The starting design is a 68-residue minibinder that lays two helices and their connecting loop against the strands and loops of its target, a DUF7683 domain-containing protein from Bacteroidota.

Target sequence, possibly a single domain of the protein: METEVQRLISWFDKETDSLISEYNIEVLISLDELKTIFDPYPDDPLMYMVYDISPEIGVSLNKYFPFSFDFEKYSYQLDCFTAGT

Starting binder: SELEREYEREANRIWYQLNERKTRPVEEVKAQGGGSKSEQDAIKDRFEEMLRRAIAELEAKYEELARQ

Backbone model:
Amino acid sequence: METEVQRLISWFDKETDSLISEYNIEVLISLDELKTIFDPYPDDPLMYMVYDISPEIGVSLNKYFPFSFDFEKYSYQLDCFTAGT
Amino acid sequence: SELEREYEREANRIWYQLNERKTRPVEEVKAQGGGSKSEQDAIKDRFEEMLRRAIAELEAKYEELARQ
């Protein structure tokens, strides 16, 4: 599967600020579906900016793929980077 | 219209160029120090500032061209 970008969830320990891990969701959910969930800024129609994932957004994402959120411990972001191909 | 297609092509190029200025620095901080949220947010805030400024300038250019 070829894409110019990859979208992923990153999460960070709220106490230490450390990056815990990343999960690539490019093949799991489309940009159009993400726009429905996140309501992106008007000046960011391709969702290239970073978006915090709230508990409500987490519930919506779980309709598309399983993911175990722990909002007590971690901060979650949806982000977009250039693909490595 | 022709102006709208030109705007879209330039906007897409700007978006892609600026995302390259996000991806590479984020990869570097991850390699060097683990890429903490504070380190990544600093890069991402700068990226978003540059993106908003570039798009605002492009919009102003094409609004002026549409008036001519």

On helix 1, binder W15 rests against the target loop from D44 to Y48, while binder N19, E20, K22, T23 and V26 line the strand around target D79 to T82. The connecting loop and the start of helix 2 meet target D17, and helix 2 then runs past target Q77 toward M49 and D43.

All structures and outcomes here are computed, so the verdicts reflect predicted interface quality and not measured affinity. Each round makes one binder substitution in the parent, meaning the best design so far.

## Round 1: F47Q

F to Q at position 47 is predicted to destabilize the complex severely. The parent's phenylalanine, on helix 2, lies against target Y48, whereas the variant has no reliable placement. Losing that aromatic packing is a plausible cause.

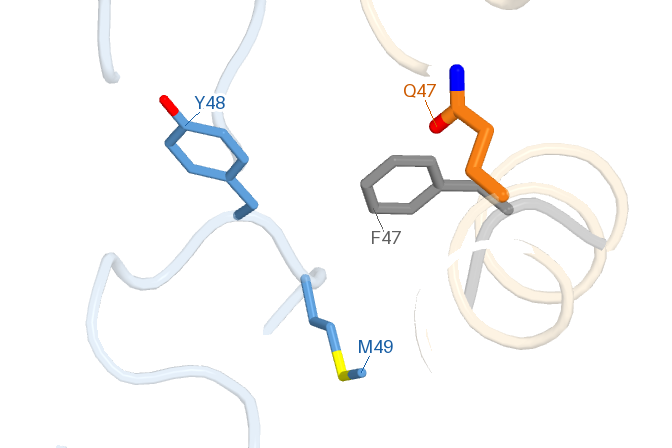
F47Q overlaid on the parent's pose, with the old side chain gray, the new one orange and target Y48 and M49 blue. Dashes in these pictures mark polar contacts in a single prediction; the text follows the consensus of the predictions, so the two can differ.

## Round 2: F47H

F to H at position 47 also ranks far lower, and its binding mode is uncertain. Histidine keeps a ring, but a smaller, more polar one that may be a poor partner for target Y48.

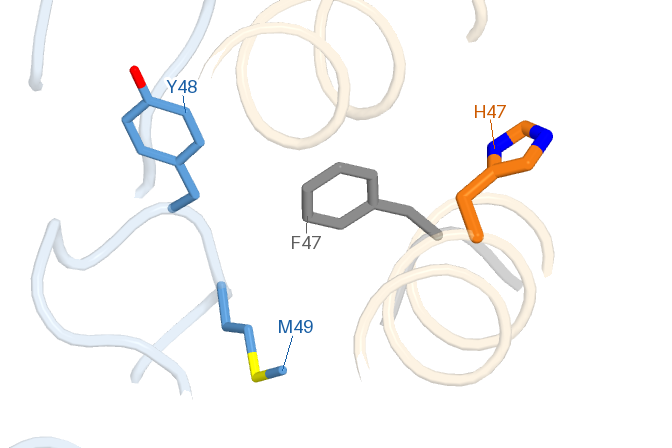
F47H overlaid on the parent's pose beside target Y48 and M49.

## Round 3: K37L

K to L at position 37 gives a much poorer predicted binder. At the start of helix 2, the lysine touches target F12 and S75, and its backbone hydrogen-bonds to that of target D17. The variant cannot be docked convincingly, perhaps because leucine lacks lysine's reach and charge.

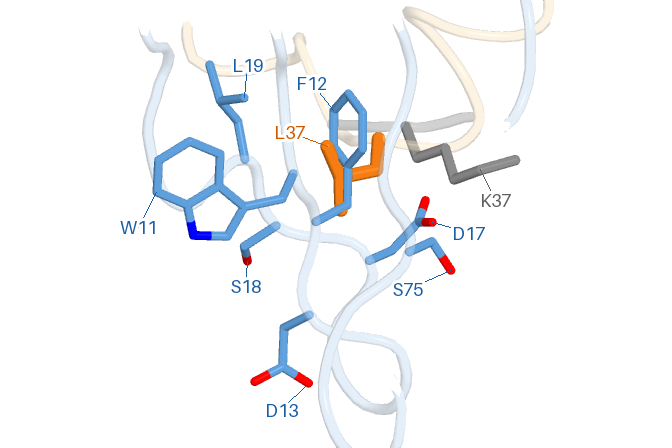
K37L on the parent's pose, near target F12, D17 and S75.

## Round 4: S36V

S to V at position 36 is expected to hurt badly. This loop serine sits against target D17, and valine leaves the binder's placement unresolved. A branched, wholly nonpolar side chain may suit this parent's loop poorly.

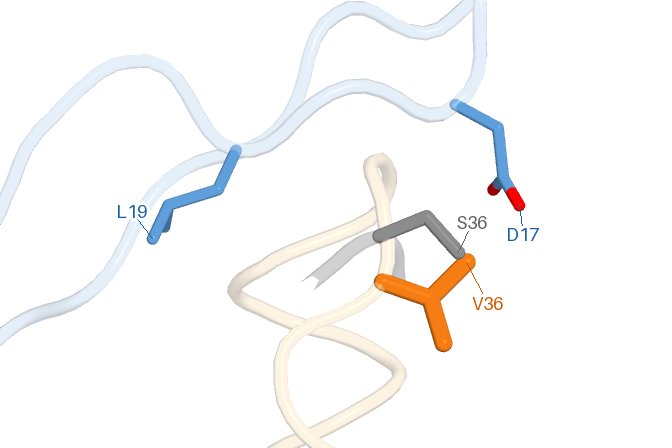
S36V on the parent's pose, near target D17 and L19.

## Round 5: K37Y

With K to Y at position 37, the design ranks far lower. No dependable arrangement replaces lysine's packing on target F12 and S75, so a nearby aromatic residue does not necessarily invite another ring.

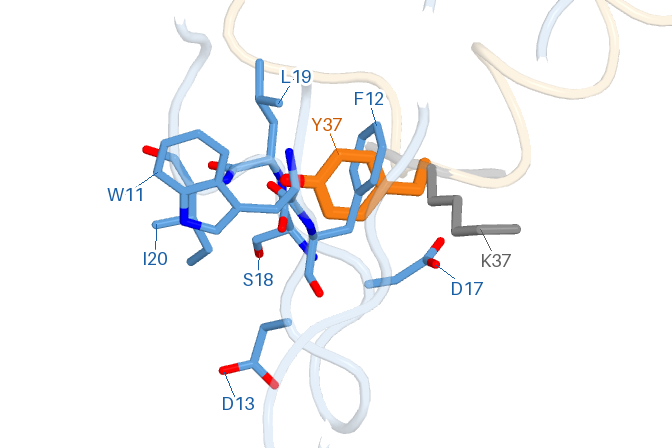
K37Y superimposed on the parent's pose, with target W11, F12 and D17.

## Round 6: W15R

W to R at position 15 is expected to make a much weaker binder. Tryptophan spreads across target D44, P45, L46 and Y48, while the arginine variant finds no trustworthy pose. The broad ring probably offers more here than a positive charge near the acidic loop.

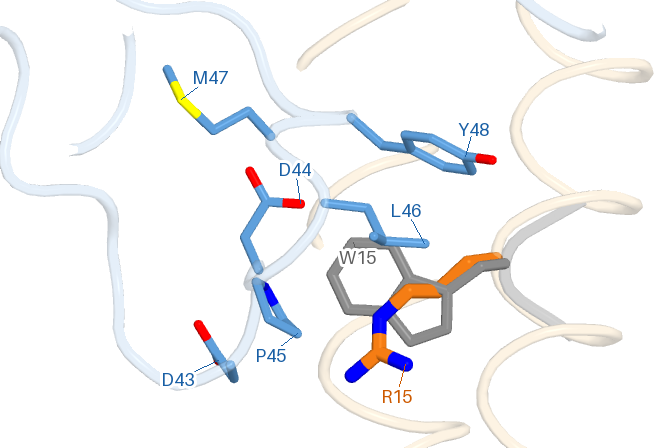
W15R on the parent's pose, beside target residues D43 to Y48.

## Round 7: Q40E

Q to E at position 40 is predicted to destabilize the complex greatly. The helix 2 glutamine leans on target F12, and with glutamate the docking becomes uncertain. Their shapes are similar, which points to the added negative charge against an already acidic target.

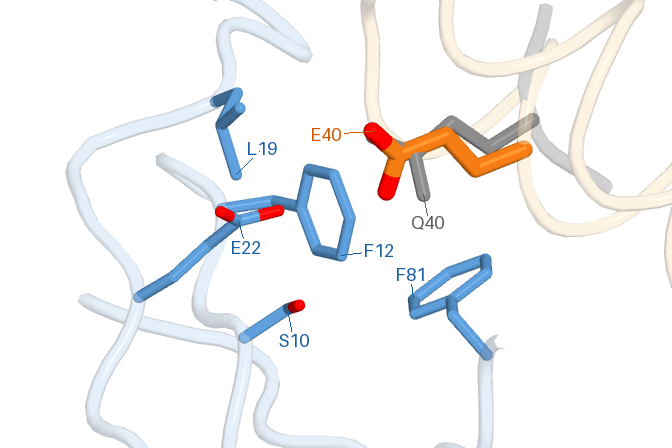
Q40E overlaid on the parent's pose near target F12, L19 and E22.

## Round 8: E20G

E to G at position 20 ranks far below the parent, with no clear binding mode. Glycine removes the side chain that meets target T82 and may also loosen helix 1. The two effects cannot be separated here.

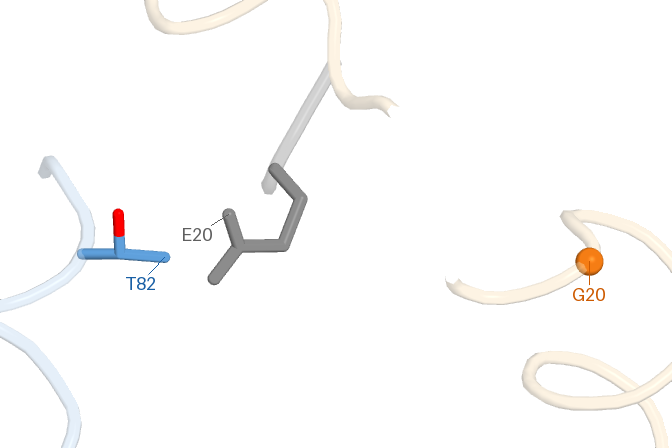
E20G on the parent's pose, next to target T82.

## Round 9: K37F

K to F at position 37 yields a far poorer predicted binder, again without a reliable pose. Leucine, tyrosine and phenylalanine all fare alike, suggesting that the site by target F12 and S75 prefers a flexible, positively charged chain.

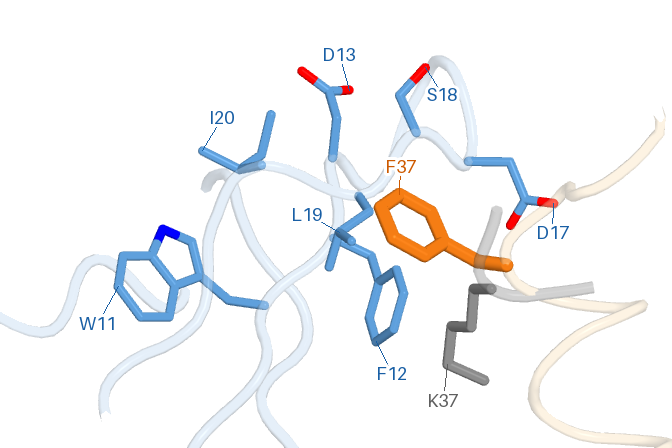
K37F superimposed on the parent's pose, with target W11, F12 and D17.

## Round 10: K30R

K to R at position 30 is expected to hurt. From helix 1, either residue touches target L19 and forms a salt bridge with target E22, so the contacts do not explain the drop.

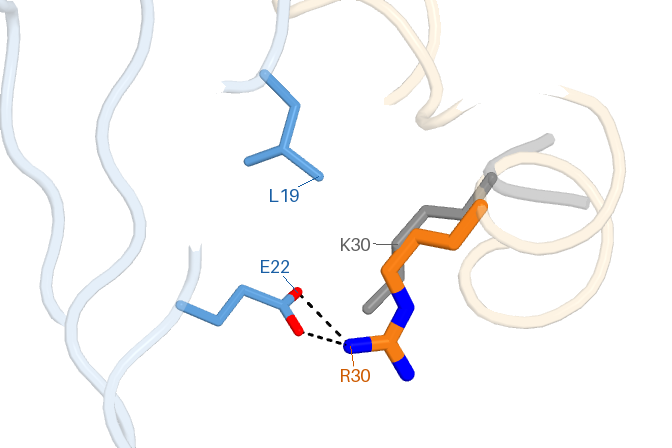
K30R beside target L19 and E22.

## Round 11: R52K

R to K at position 52 ranks lower. On helix 2, lysine still meets target D43 and M49 but loses arginine's salt bridge to D43. Elsewhere, binder K37 leaves target S75, and binder D41 loses its hydrogen bond to target Q77. Arginine's longer reach may help seat the whole helix. The starting design remains the parent.

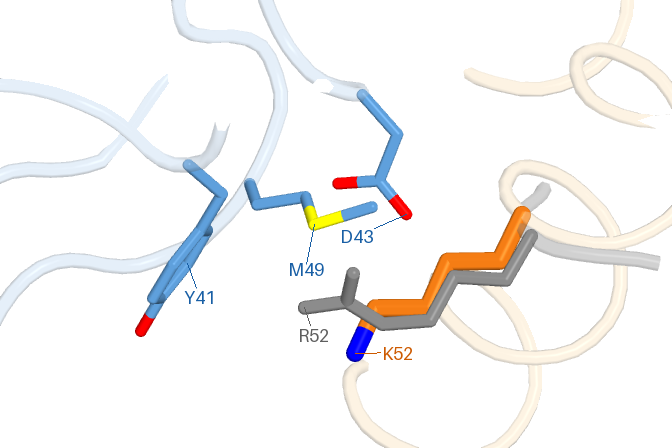
R52K with target Y41, D43 and M49.

## Round 12: N19L

N to L at position 19 is predicted to stabilize the complex, and the variant becomes the parent. Asparagine touches target Y48 and T82; leucine keeps those contacts and adds C80 and F81. Nearby on helix 1, binder Y16 gains a hydrogen bond to the backbone of target E4 and packs against target V5. A nonpolar side chain likely fits this largely hydrophobic patch better than an amide, which is costly to pull out of water.

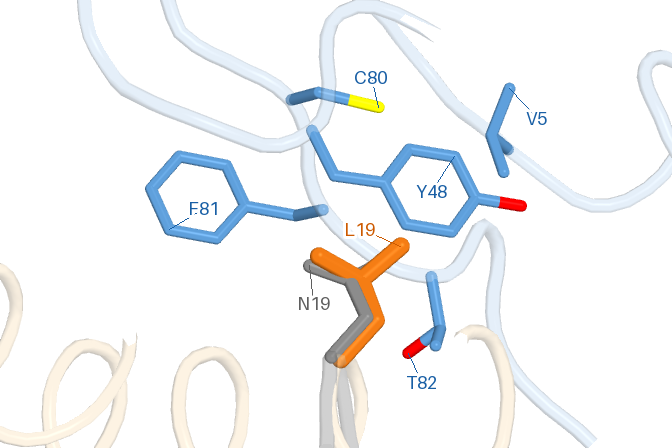
N19L among target V5, Y48, C80, F81 and T82.

## Round 13: L51Q

L to Q at position 51 gives a better predicted binder and is carried forward alongside N19L. The helix 2 leucine contacts only target M49. Glutamine retains that contact while hydrogen-bonding to target D44 and the backbone of D43, and binder F47 now reaches M49 too. The amide appears to suit the border between methionine and acidic loop, where it can both pack and donate hydrogen bonds.

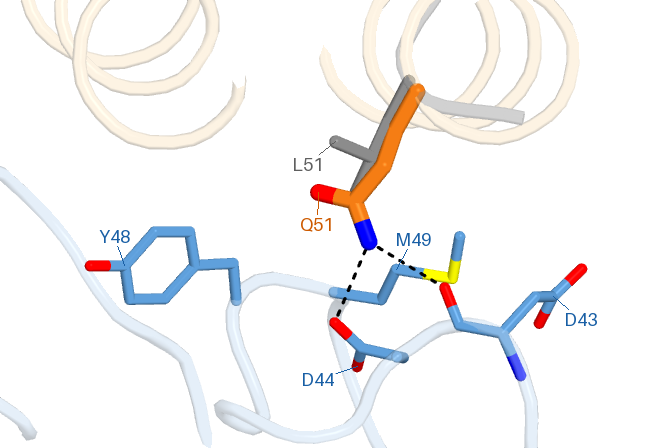
L51Q with target D43, D44, Y48 and M49.

## Round 14: F47Y

F to Y at position 47 ranks about level with the new parent, which is kept. Phenylalanine touches target Y48 and M49, whereas tyrosine makes no persistent target contact, and the contacts leave it unclear why this costs so little. A large aromatic ring may suffice, though glutamine and histidine were tested in a different parent.

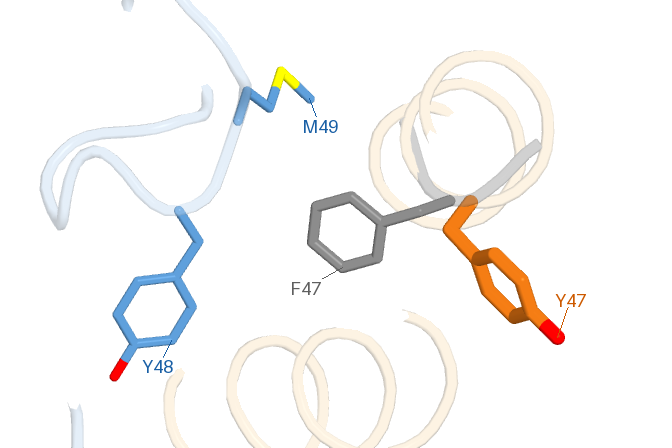
F47Y near target Y48 and M49.

## Round 15: S36T

S to T at position 36 is expected neither to help nor to hurt, so serine stays. Both rest against target D17. Threonine is branched like valine, so its hydroxyl or the changed parent could account for the difference from round 4.

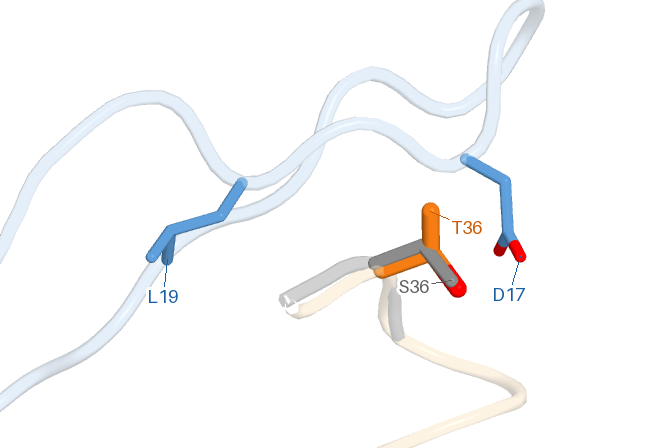
S36T beside target D17 and L19.

## Round 16: S38K

S to K at position 38 leaves the ranking essentially unchanged and is not adopted. Early in helix 2, serine hydrogen-bonds to target D17 through both backbone and side chain. Lysine keeps only the backbone bond, suggesting that the hydroxyl is dispensable or that the positive charge compensates.

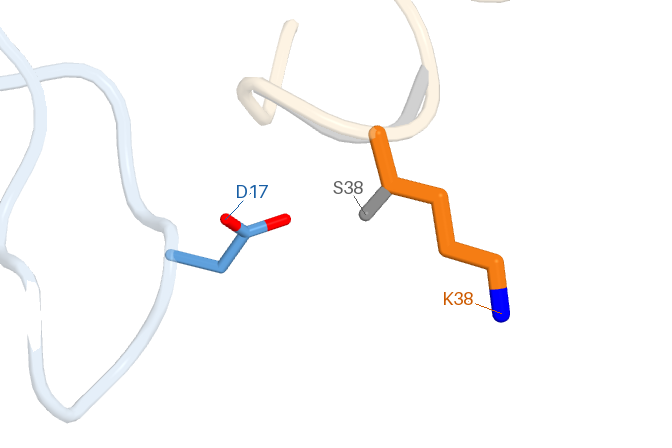
S38K next to target D17.

## Round 17: S36Y

S to Y at position 36 is expected to produce a much weaker binder. The contact with target D17 survives, but helix 1 engages differently. Binder T23 loses its packing on target F81 and its hydrogen bonds to T82. Binder R24 gains a salt bridge to target E22 and contact with F81, and binder P25 meets target L19. The bulky ring seems to shift the binder into a less favorable arrangement despite these new contacts.

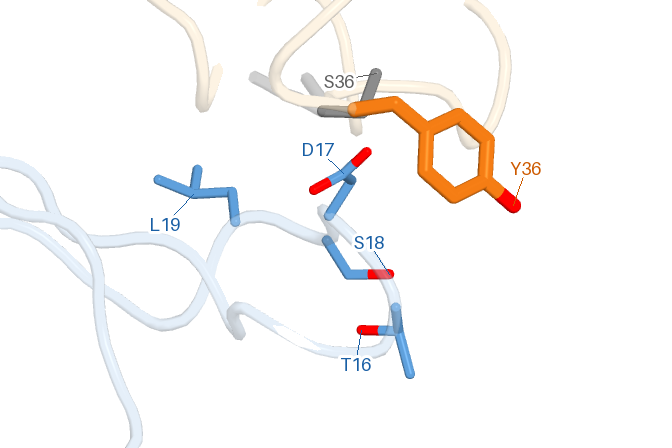
S36Y with target T16, D17, S18 and L19.

## Round 18: S36R

S to R at position 36 ranks about the same as the parent, which stands. Like serine, arginine lies against target D17, and no salt bridge forms. Size alone therefore seems not to explain the tyrosine result; a flexible, polar chain may be easier to accommodate.

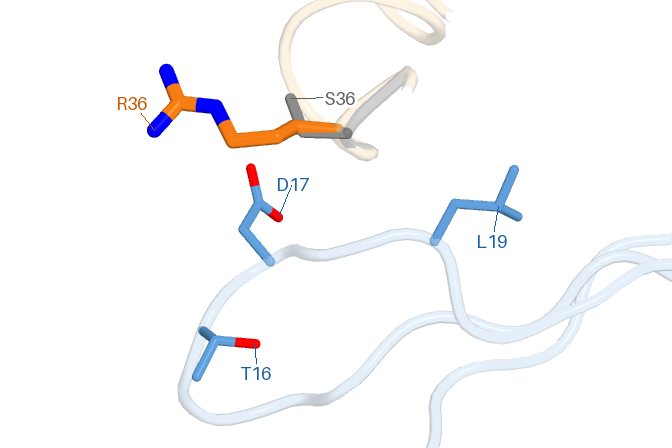
S36R beside target T16, D17 and L19.

## The resulting design and what the target favors

The best design is the round 13 variant, carrying N19L and L51Q. It ranks far above the start, and its interface is predicted with confidence.

Final binder: SELEREYEREANRIWYQLLERKTRPVEEVKAQGGGSKSEQDAIKDRFEEMQRRAIAELEAKYEELARQ

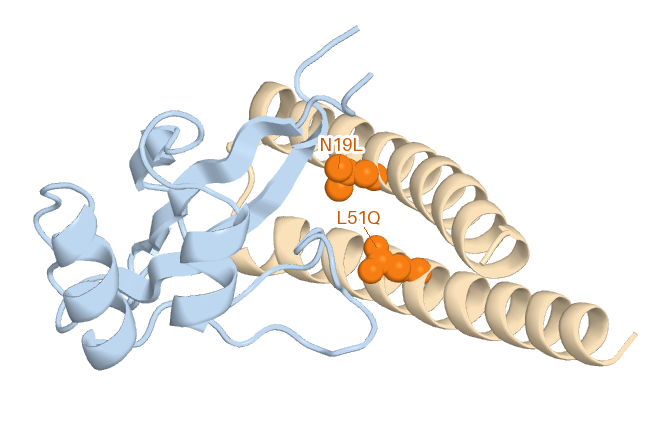
The whole final complex, with the target pale blue, the binder pale orange and the substituted binder side chains L19 and Q51 as orange spheres.

The predictions favor nonpolar packing around target Y48 and the C80 to T82 strand: tryptophan at binder position 15, leucine at 19 and phenylalanine at 47, where tyrosine is tolerated in the final background. At the acidic D43 and D44 loop of the target, they favor polar partners, with glutamine at binder position 51 for hydrogen bonds and arginine at 52 for a salt bridge. Lysine is preferred at binder positions 30 and 37, and neutral glutamine at 40. Binder K22 and K44 pair with target D79, and binder T23 hydrogen-bonds to target T82, although no substitution tests these directly.

Binder positions 36 and 38 have some latitude, accepting threonine or arginine at 36 and lysine at 38 without predicted gain. The predictions argue against valine or tyrosine at 36, leucine or aromatics at 37, glutamine or histidine at 47, arginine at 15, glycine at 20 and a negative charge at 40. Even exchanging lysine and arginine at 30 or 52 is expected to hurt, so the modelled interface appears to need a matching side-chain shape as well as a matching charge.